Interviewer: A methionine stands out at this site, an oily side chain among lysines and arginines. It belongs to a PepSY domain-containing protein from Psychrobacter, and our sequence may be just one domain.

The target: MLNPRNNKRYKNDDIEDSIKRDSRYPAIKQRAVNKVRSMGYRVEDIEFEEKNGRGVFEIEAKRGSQEYEILLGYPNLNVIKIEKD

The starting antibody Fv: VH: EVQLVESGGGLVQPGGSLRLSCVASGLTSNDYTMSWVRQAPGKGLEWVSAILIEFGDTYYSDSVKGRFTISRDSSMNTLYLQMDSLRVEDTAVYFCARLPPIFIPSSSDDEDEESYWGQGTLVTVSS VL: QSVVTQPPSVSAAPGQKVTISCSGGSFGDDDDEVSWYQQLPGTAPKLLIYDNNQRASGIPDRFSGSKSGTSATLDITGLQTGDEADYYCGTDEEGTLGEVFGGGTKLTVL

Modelled complex:
Amino acid sequence: MLNPRNNKRYKNDDIEDSIKRDSRYPAIKQRAVNKVRSMGYRVEDIEFEEKNGRGVFEIEAKRGSQEYEILLGYPNLNVIKIEKD
Amino acid sequence: EVQLVESGGGLVQPGGSLRLSCVASGLTSNDYTMSWVRQAPGKGLEWVSAILIEFGDTYYSDSVKGRFTISRDSSMNTLYLQMDSLRVEDTAVYFCARLPPIFIPSSSDDEDEESYWGQGTLVTVSS
Amino acid sequence: QSVVTQPPSVSAAPGQKVTISCSGGSFGDDDDEVSWYQQLPGTAPKLLIYDNNQRASGIPDRFSGSKSGTSATLDITGLQTGDEADYYCGTDEEGTLGEVFGGGTKLTVL
Repeated sequence: MLNPRNNKRYKNDDIEDSIKRDSRYPAIKQRAVNKVRSMGYRVEDIEFEEKNGRGVFEIEAKRGSQEYEILLGYPNLNVIKIEKD
Repeated sequence: EVQLVESGGGLVQPGGSLRLSCVASGLTSNDYTMSWVRQAPGKGLEWVSAILIEFGDTYYSDSVKGRFTISRDSSMNTLYLQMDSLRVEDTAVYFCARLPPIFIPSSSDDEDEESYWGQGTLVTVSS
Repeated sequence: QSVVTQPPSVSAAPGQKVTISCSGGSFGDDDDEVSWYQQLPGTAPKLLIYDNNQRASGIPDRFSGSKSGTSATLDITGLQTGDEADYYCGTDEEGTLGEVFGGGTKLTVL
């Protein structure tokens, strides 16, 4: 049996927290909101999550009375998903 | 006063290419989508393509995907539609348009209650 | 893949009311928002109604929109000869910034 170093490297587990502490994060978050608004939605909520080692904005949005979930990648704001709720 | 002016239409053979331009003036921001909508002679409206002016994301109808390319210049005042591999069924008047945002802020009552359309430019694809 | 259906034509006399229907596509099963456009002969379309029932700027209140269940309607009252035009409904194409238009309705004022 190899003597594994700690099975878990806590530095890697903190990807979400590291991104949120980046000095660019507040501006990129605001650009995410602006992008969704430019698509014609009203932004109701925005959360930042980590998925598969990548940062993602999860955005609850409305257009008229219809609710949507929109996922944007961090930091490039590529559209991952637009889905009706 | 918002004005959209299309140009670049003409007669082209099947398999040919054509580039349409739309010059926008009077718009106060870049936070909207711009679209191309076409209308075949005697037919209804068909959405063709859209772009987020500020962000550059592009969208296409299935009928033109892979053949048409929407873009804008660095000033964001001119919208383009590059049309390649043209077919007879692409014959239409092509409009550029800024369609209204569906979302309306509760206290806003300005230009997002309007659509803006150009006069259209005719593309004829014929042997 | 949405198909949006409108009657091909409607007619009524000046001063009368006409109703133009729009149905099908994704808006028939949920809360999708419907827009209405007027296209006078030889001109570009003009927005009449957005968000199902909101009049665009400068549109008189004799134009009204509504949506119920699987269909939307545009009502035009007090018909005038200048209302003679093609009318299109439109709704969002899911997953894009595109719009799906109905086939259009020609209004004749007799």

How does the antibody sit?

Designer: Every structure and binding outcome here is predicted, and none is measured. H: and L: mark the heavy and light chains, each numbered sequentially, and target residues have no prefix. CDR-H2 covers a target helix, with H:Leu52 against Lys35 and Met39, H:Phe55 alongside, and salt bridges from H:Glu54 to Arg31 and H:Asp57 to Lys35. The light chain pairs aspartates with Arg63 and Lys84. Each mutant is built on and compared with the reference, the best design so far.

Interviewer: What does H:Thr33Ser/H:Asp57Asn/L:Asp30Pro do?

Designer: It is predicted to destabilize the complex greatly, and no reliable pose emerges. H:Thr33 only grazes Ser38 in the reference, and L:Asp30 has no steady partner. Neutralizing H:Asp57, which pairs with Lys35, is therefore a plausible cause, though the edits can't be separated.

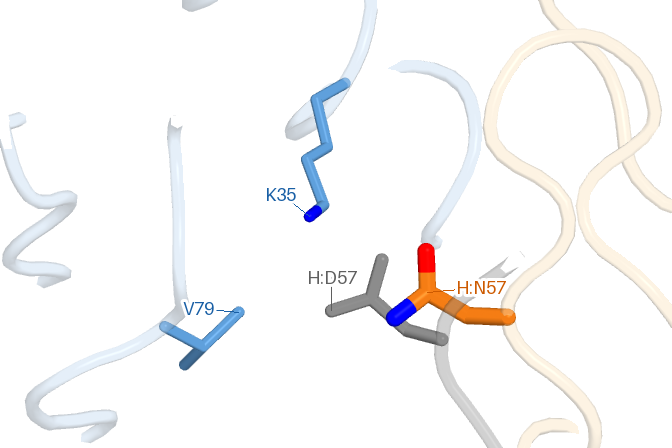
H:Asp57Asn near Lys35 and Val79, with the old side chain gray, the new one orange and target residues blue. Throughout, dashed lines are the polar contacts of just the one model drawn; the discussion ignores those that don't recur across predictions.

Interviewer: And H:Phe55Leu/L:Asp92Gly?

Designer: This mutant is predicted to destabilize the complex, and its placement is uncertain. The ring of H:Phe55 lies across Arg31, Asn34, Lys35 and Ser38, a surface leucine may cover less well. Glycine also removes the charge that L:Asp92 offers Arg63.

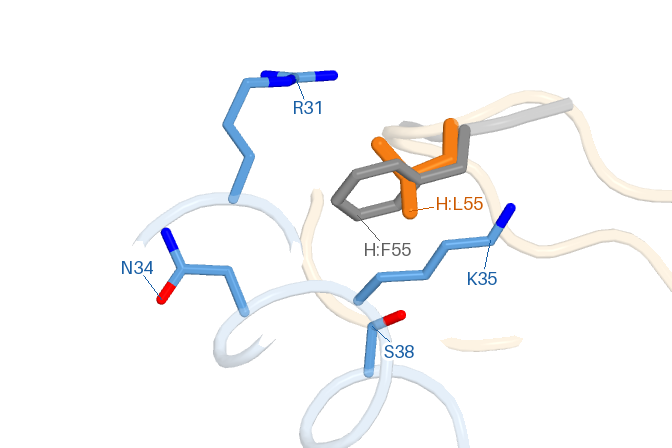
H:Phe55Leu laid onto the reference pose, with Arg31, Asn34, Lys35 and Ser38.

Interviewer: What about H:Asp31Asn/H:Tyr32Arg/H:Phe55His?

Designer: The prediction is a much less stable complex, with no dependable arrangement. H:Asp31 and H:Tyr32 merely brush Ser38, but these edits add net positive charge near a basic helix. Histidine also gives that helix a smaller, more polar ring.

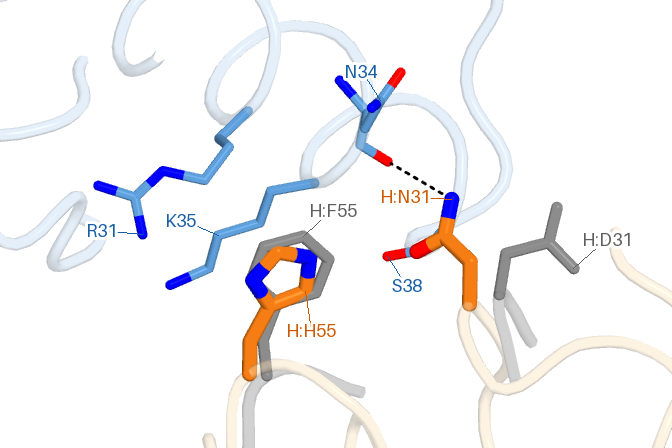
H:Phe55His and H:Asp31Asn beside Arg31, Asn34, Lys35 and Ser38.

Interviewer: How does H:Phe55Tyr/L:Glu33Leu/L:Asp92Leu fare?

Designer: It is predicted to stabilize the complex and becomes the reference. Like the phenylalanine, H:Tyr55 rests against Arg31 and Lys35, but it adds a hydrogen bond to the Lys35 backbone. L:Leu33 gives up the hydrogen bonds to Ser65 and just reaches Gly64, while L:Leu92 replaces the Arg63 salt bridge with nonpolar contact. The pose shifts, H:Pro101 meets Gly40, and L:Glu94 takes over the Lys84 salt bridge from L:Asp32. The credit belongs to the set.

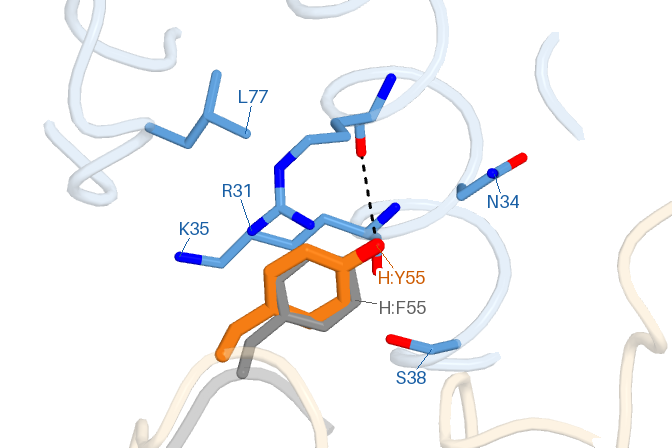
H:Phe55Tyr with Arg31, Asn34, Lys35, Ser38 and Leu77.

Interviewer: What follows from H:Thr33Ser/H:Tyr55Val/L:Leu33Ser?

Designer: Strong destabilization is predicted, and the pose is unresolved. Valine can supply neither the tyrosine's broad face nor its hydroxyl. Serine could in principle keep the hydrogen bond H:Thr33 now makes to the Ser38 backbone, and L:Leu33 hardly contacts the target, so I suspect the ring most.

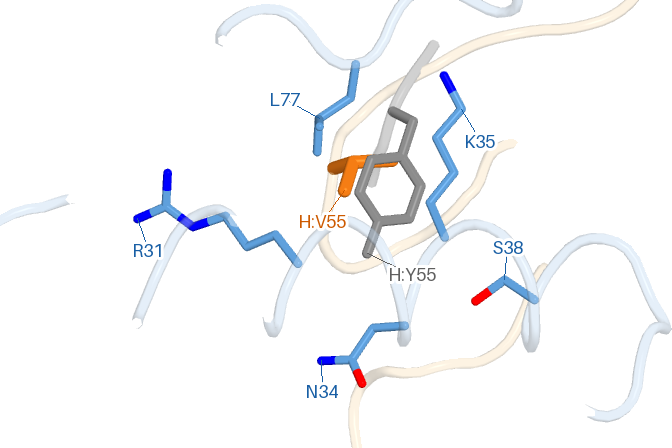
H:Tyr55Val next to Arg31, Asn34, Lys35, Ser38 and Leu77.

Interviewer: And H:Tyr55His/H:Pro105Asp?

Designer: The pair is predicted to destabilize the complex severely, leaving no trustworthy model. Histidine may be too short to reproduce the bond to the Lys35 backbone. H:Pro105 only skims Asn34, but replacing it could loosen CDR-H3.

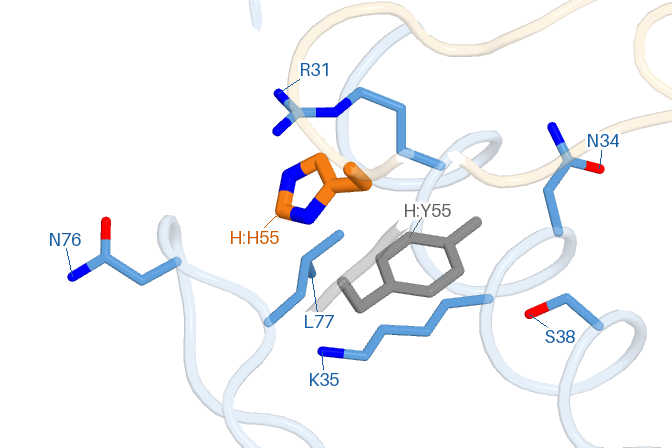
H:Tyr55His among Arg31, Asn34, Lys35, Ser38, Asn76 and Leu77.

Interviewer: What happens with H:Thr33Ala/H:Leu52Lys?

Designer: Predicted stability falls steeply, and the antibody finds no clear position. Alanine lacks the hydroxyl for bonding to the Ser38 backbone. Lysine puts a positive charge where leucine nestles against Lys35 and Met39, which probably suits neither.

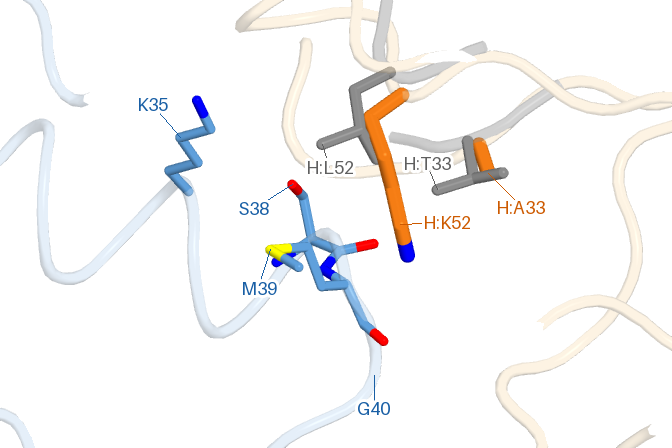
H:Leu52Lys and H:Thr33Ala laid onto the reference pose, with Lys35, Ser38, Met39 and Gly40.

Interviewer: Take H:Glu54Arg/L:Leu92Lys/L:Leu97Ala.

Designer: That is predicted to destabilize the complex heavily, with no credible pose. Repulsion is a likely reason, since arginine replaces the acidic partner of Arg31 and lysine replaces a leucine lying against Arg63. Alanine also shortens the side chain by which L:Leu97 reaches Met39.

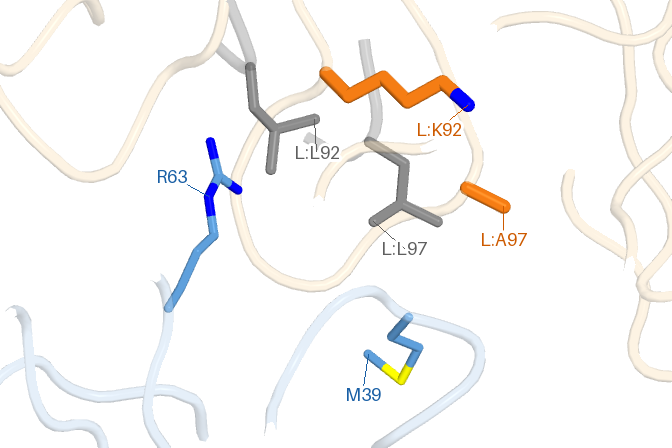
L:Leu92Lys and L:Leu97Ala with Met39 and Arg63.

Interviewer: What of H:Tyr55Phe/L:Leu33Ser?

Designer: A less stable complex is predicted. In a shifted pose, phenylalanine covers Arg31, Asn34 and Lys35 but loses the backbone hydrogen bond, and L:Ser33 makes no lasting contact. L:Asp32 regains Lys84, apparently without making up the difference. This suggests the hydroxyl matters, though the lost leucine may too.

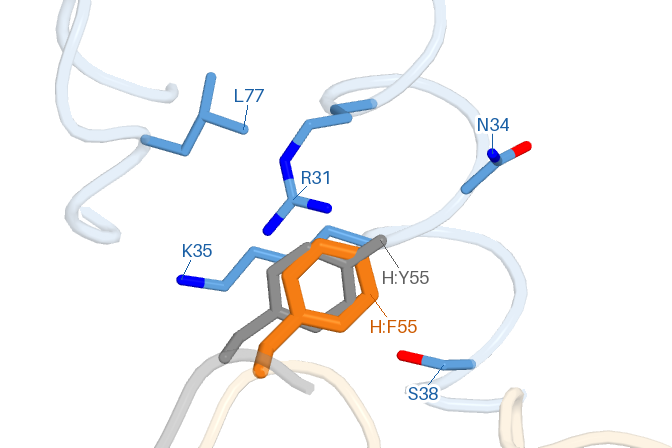
H:Tyr55Phe beside Arg31, Asn34, Lys35, Ser38 and Leu77.

Interviewer: And H:Tyr55Val/H:Pro101Thr/L:Asp31Arg?

Designer: They are predicted to destabilize the complex by a wide margin, and the placement is unreliable. The ring on the helix goes, as does the proline against Gly40. L:Asp31, which touches Gln66, becomes positive near Arg63 and Lys84. Any of these could contribute.

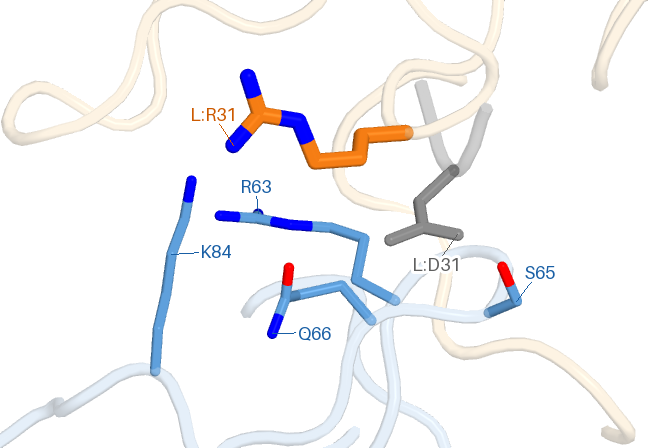
L:Asp31Arg laid onto the reference pose, with Arg63, Ser65, Gln66 and Lys84.

Interviewer: How about H:Phe103Tyr/L:Gly95Pro/L:Leu97Asn?

Designer: This mutant is predicted to stabilize the complex, so its edits are carried forward. H:Tyr103 keeps the phenylalanine's contact with Arg37 and extends to Arg42. L:Asn97 trades contact with Met39 for a hydrogen bond to Arg63, whose charged tip suits an amide oxygen. Like the glycine, L:Pro95 has no steady partner, but it may stiffen the loop. Its neighbor L:Glu94 loses some packing with Lys84 and now touches and hydrogen-bonds to Tyr68.

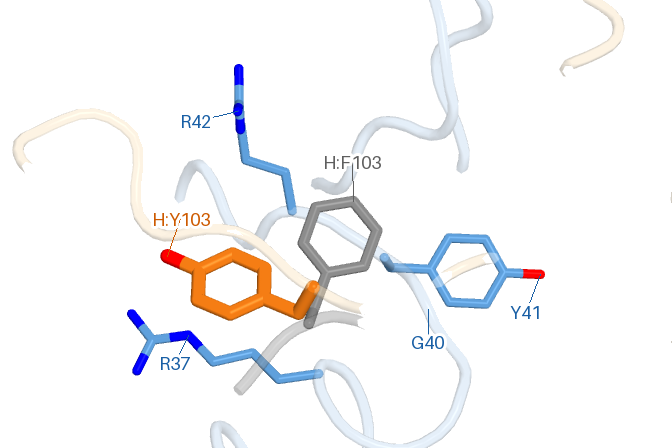
H:Phe103Tyr with Arg37, Gly40, Tyr41 and Arg42.

Interviewer: What does H:Tyr103Gly/L:Asp31Ser give?

Designer: It gives a large predicted destabilization and no convincing pose. Glycine removes the ring lying against Arg37 and Arg42. L:Asp31 by now hydrogen-bonds to Ser65 and touches Gln66, and the shorter, neutral serine may not hold those contacts.

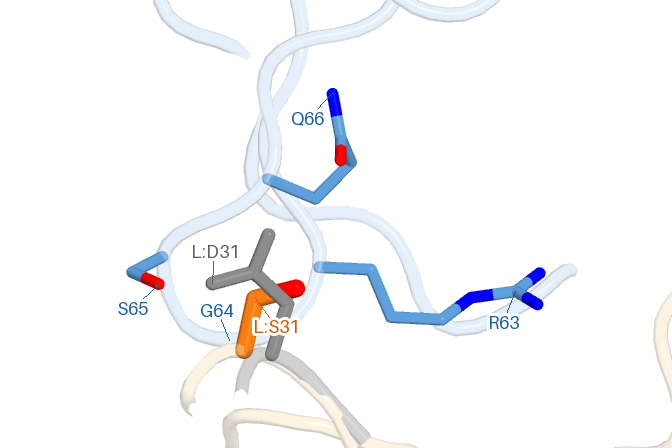
L:Asp31Ser laid onto the reference pose, with Arg63, Gly64, Ser65 and Gln66.

Interviewer: And H:Tyr32Arg/H:Ser106Val/L:Asp29Glu?

Designer: These are predicted to destabilize the complex sharply. L:Glu29 forms a salt bridge with Lys84, which the aspartate only grazes. H:Arg32 loses the faint contact with Ser38, and H:106 stays free of steady contacts. Elsewhere H:Ile102 gains Gly40 and Arg63, and L:Asp30 bonds to Ser65. But H:Leu52 leaves Lys35 and Met39, and H:Tyr55 leaves Asn34. I infer that the hold on the helix outweighs those gains.

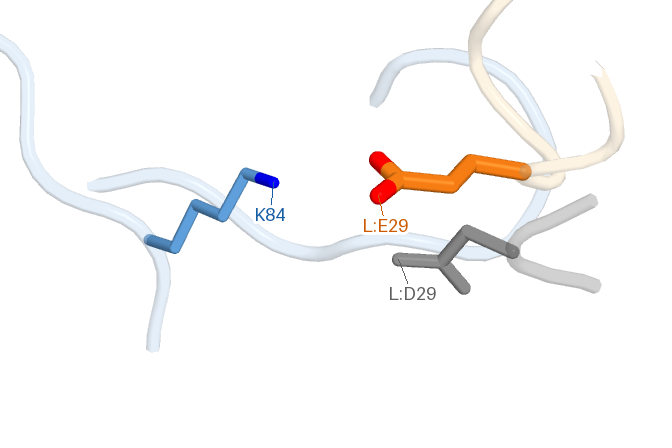
L:Asp29Glu next to Lys84.

Interviewer: What about H:Leu52Ile/L:Leu33Asp/L:Asn97Ser?

Designer: The complex is predicted to be far less stable, with its geometry in doubt. Isoleucine branches nearer the backbone and may fit Lys35 and Met39 poorly. Aspartate removes the leucine surface now against Arg63 and Gly64, and serine may fall short of the hydrogen bond to Arg63.

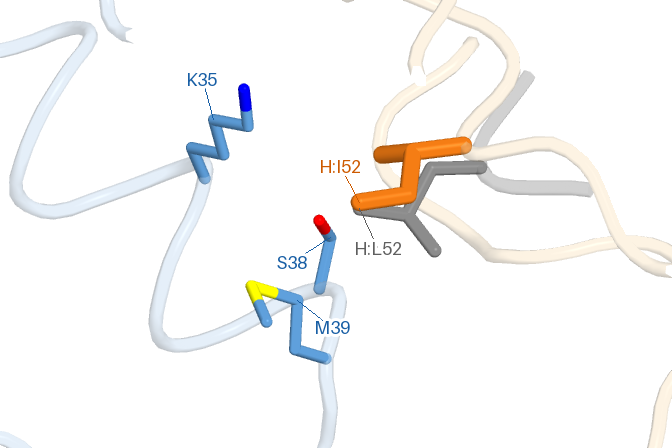
H:Leu52Ile with Lys35, Ser38 and Met39.

Interviewer: And H:Ser106Phe/L:Leu92Phe?

Designer: Major destabilization is predicted, without a settled pose. A ring may be too bulky where L:Leu92 meets Arg63. H:Ser106 has no steady target contact, so the contacts can't explain any effect there.

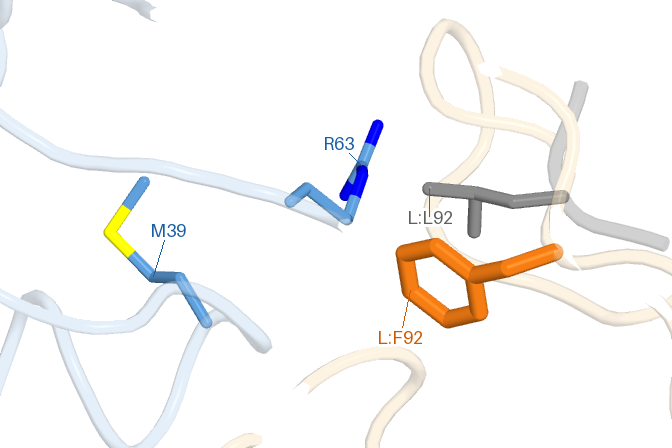
L:Leu92Phe near Met39 and Arg63.

Interviewer: How does H:Pro100Gln/H:Ser107Asp turn out?

Designer: It is predicted to stabilize the complex and is the new reference. H:Gln100 hydrogen-bonds to Arg63, where the proline has no steady contact. H:Asp107, like the serine, has no regular partner, though its charge may suit this basic surface. As the pose shifts, the H:Pro101 backbone bonds to Arg63, H:Thr33 gains a backbone-to-backbone bond with Ser38, and H:Pro105 settles against Arg37. In exchange, L:Asp31 leaves Ser65 and L:Leu33 leaves Gly64.

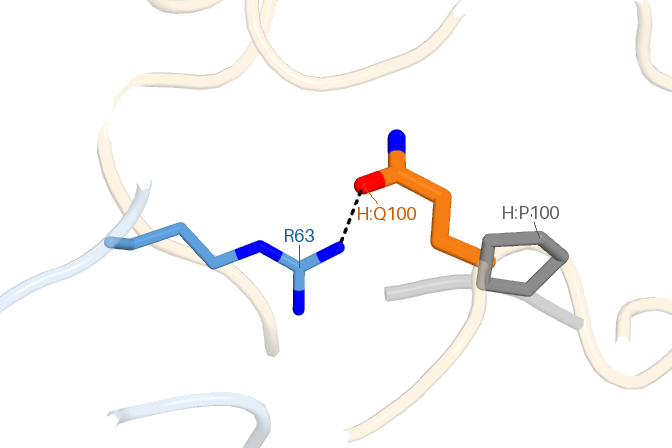
H:Pro100Gln beside Arg63.

Interviewer: What does H:Asp31Leu/L:Asp31Leu/L:Thr96Lys do?

Designer: It is predicted to destabilize the complex greatly, and no pose is dependable. H:Asp31 only brushes Asn34 and Ser38, and L:Asp31 has a backbone hydrogen bond with Lys84. Their charge may be what counts, especially with a lysine added where L:Thr96 touches Met39.

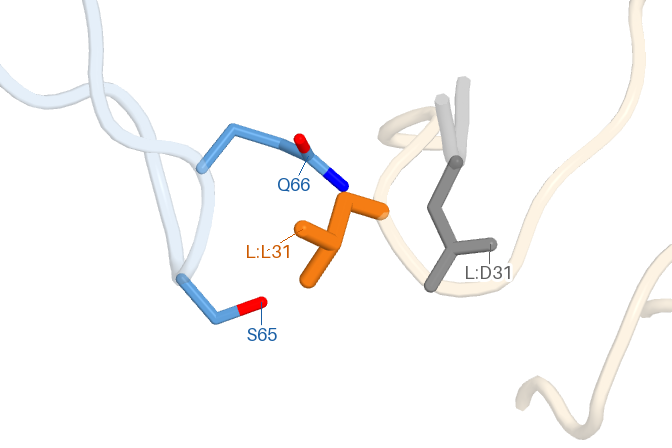
L:Asp31Leu laid onto the reference pose, with Ser65 and Gln66.

Interviewer: Which design is best overall?

Designer: The one carrying H:Phe55Tyr/H:Pro100Gln/H:Phe103Tyr/H:Ser107Asp and L:Glu33Leu/L:Asp92Leu/L:Gly95Pro/L:Leu97Asn. Its complex is predicted to be far more stable than the starting one, with moderate confidence in the interface.

Its sequence: VH: EVQLVESGGGLVQPGGSLRLSCVASGLTSNDYTMSWVRQAPGKGLEWVSAILIEYGDTYYSDSVKGRFTISRDSSMNTLYLQMDSLRVEDTAVYFCARLQPIYIPSDSDDEDEESYWGQGTLVTVSS VL: QSVVTQPPSVSAAPGQKVTISCSGGSFGDDDDLVSWYQQLPGTAPKLLIYDNNQRASGIPDRFSGSKSGTSATLDITGLQTGDEADYYCGTLEEPTNGEVFGGGTKLTVL

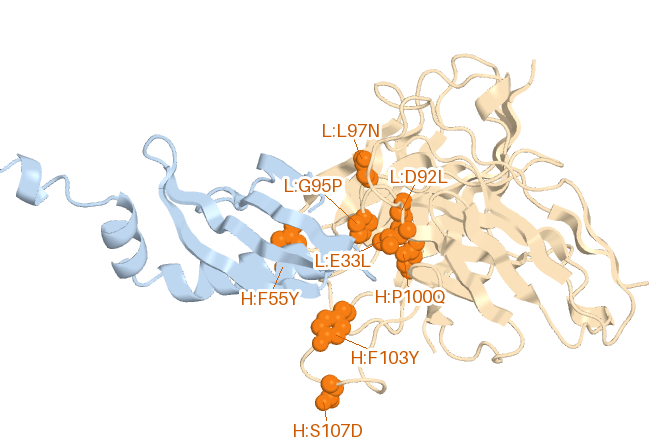
The final complex, with the target pale blue, the binder pale orange and side chains that differ from the start as orange spheres.

Interviewer: So what does this target want from a binder?

Designer: The edits come in groups, so single positions remain inferences. On the helix, the predictions favor tyrosine at H:55 against Arg31, Asn34 and Lys35, leucine at H:52 against Lys35 and Met39, and threonine at H:33 bonding to Ser38. Acids at H:54 and H:57 pair with Arg31 and Lys35, and a tyrosine at H:103 lies against Arg42.

Around Arg63 they favor a mix of hydrogen-bond acceptors from H:Gln100 and the H:Pro101 backbone, a salt bridge from L:Asp51, and nonpolar contact from L:Leu33 and L:Pro95. Lys84 takes another acid, L:Asp32.

They disfavor adding positive charge, shrinking the rings at H:55 and H:103, and gaining peripheral contacts at the cost of the hold on Lys35 and Met39.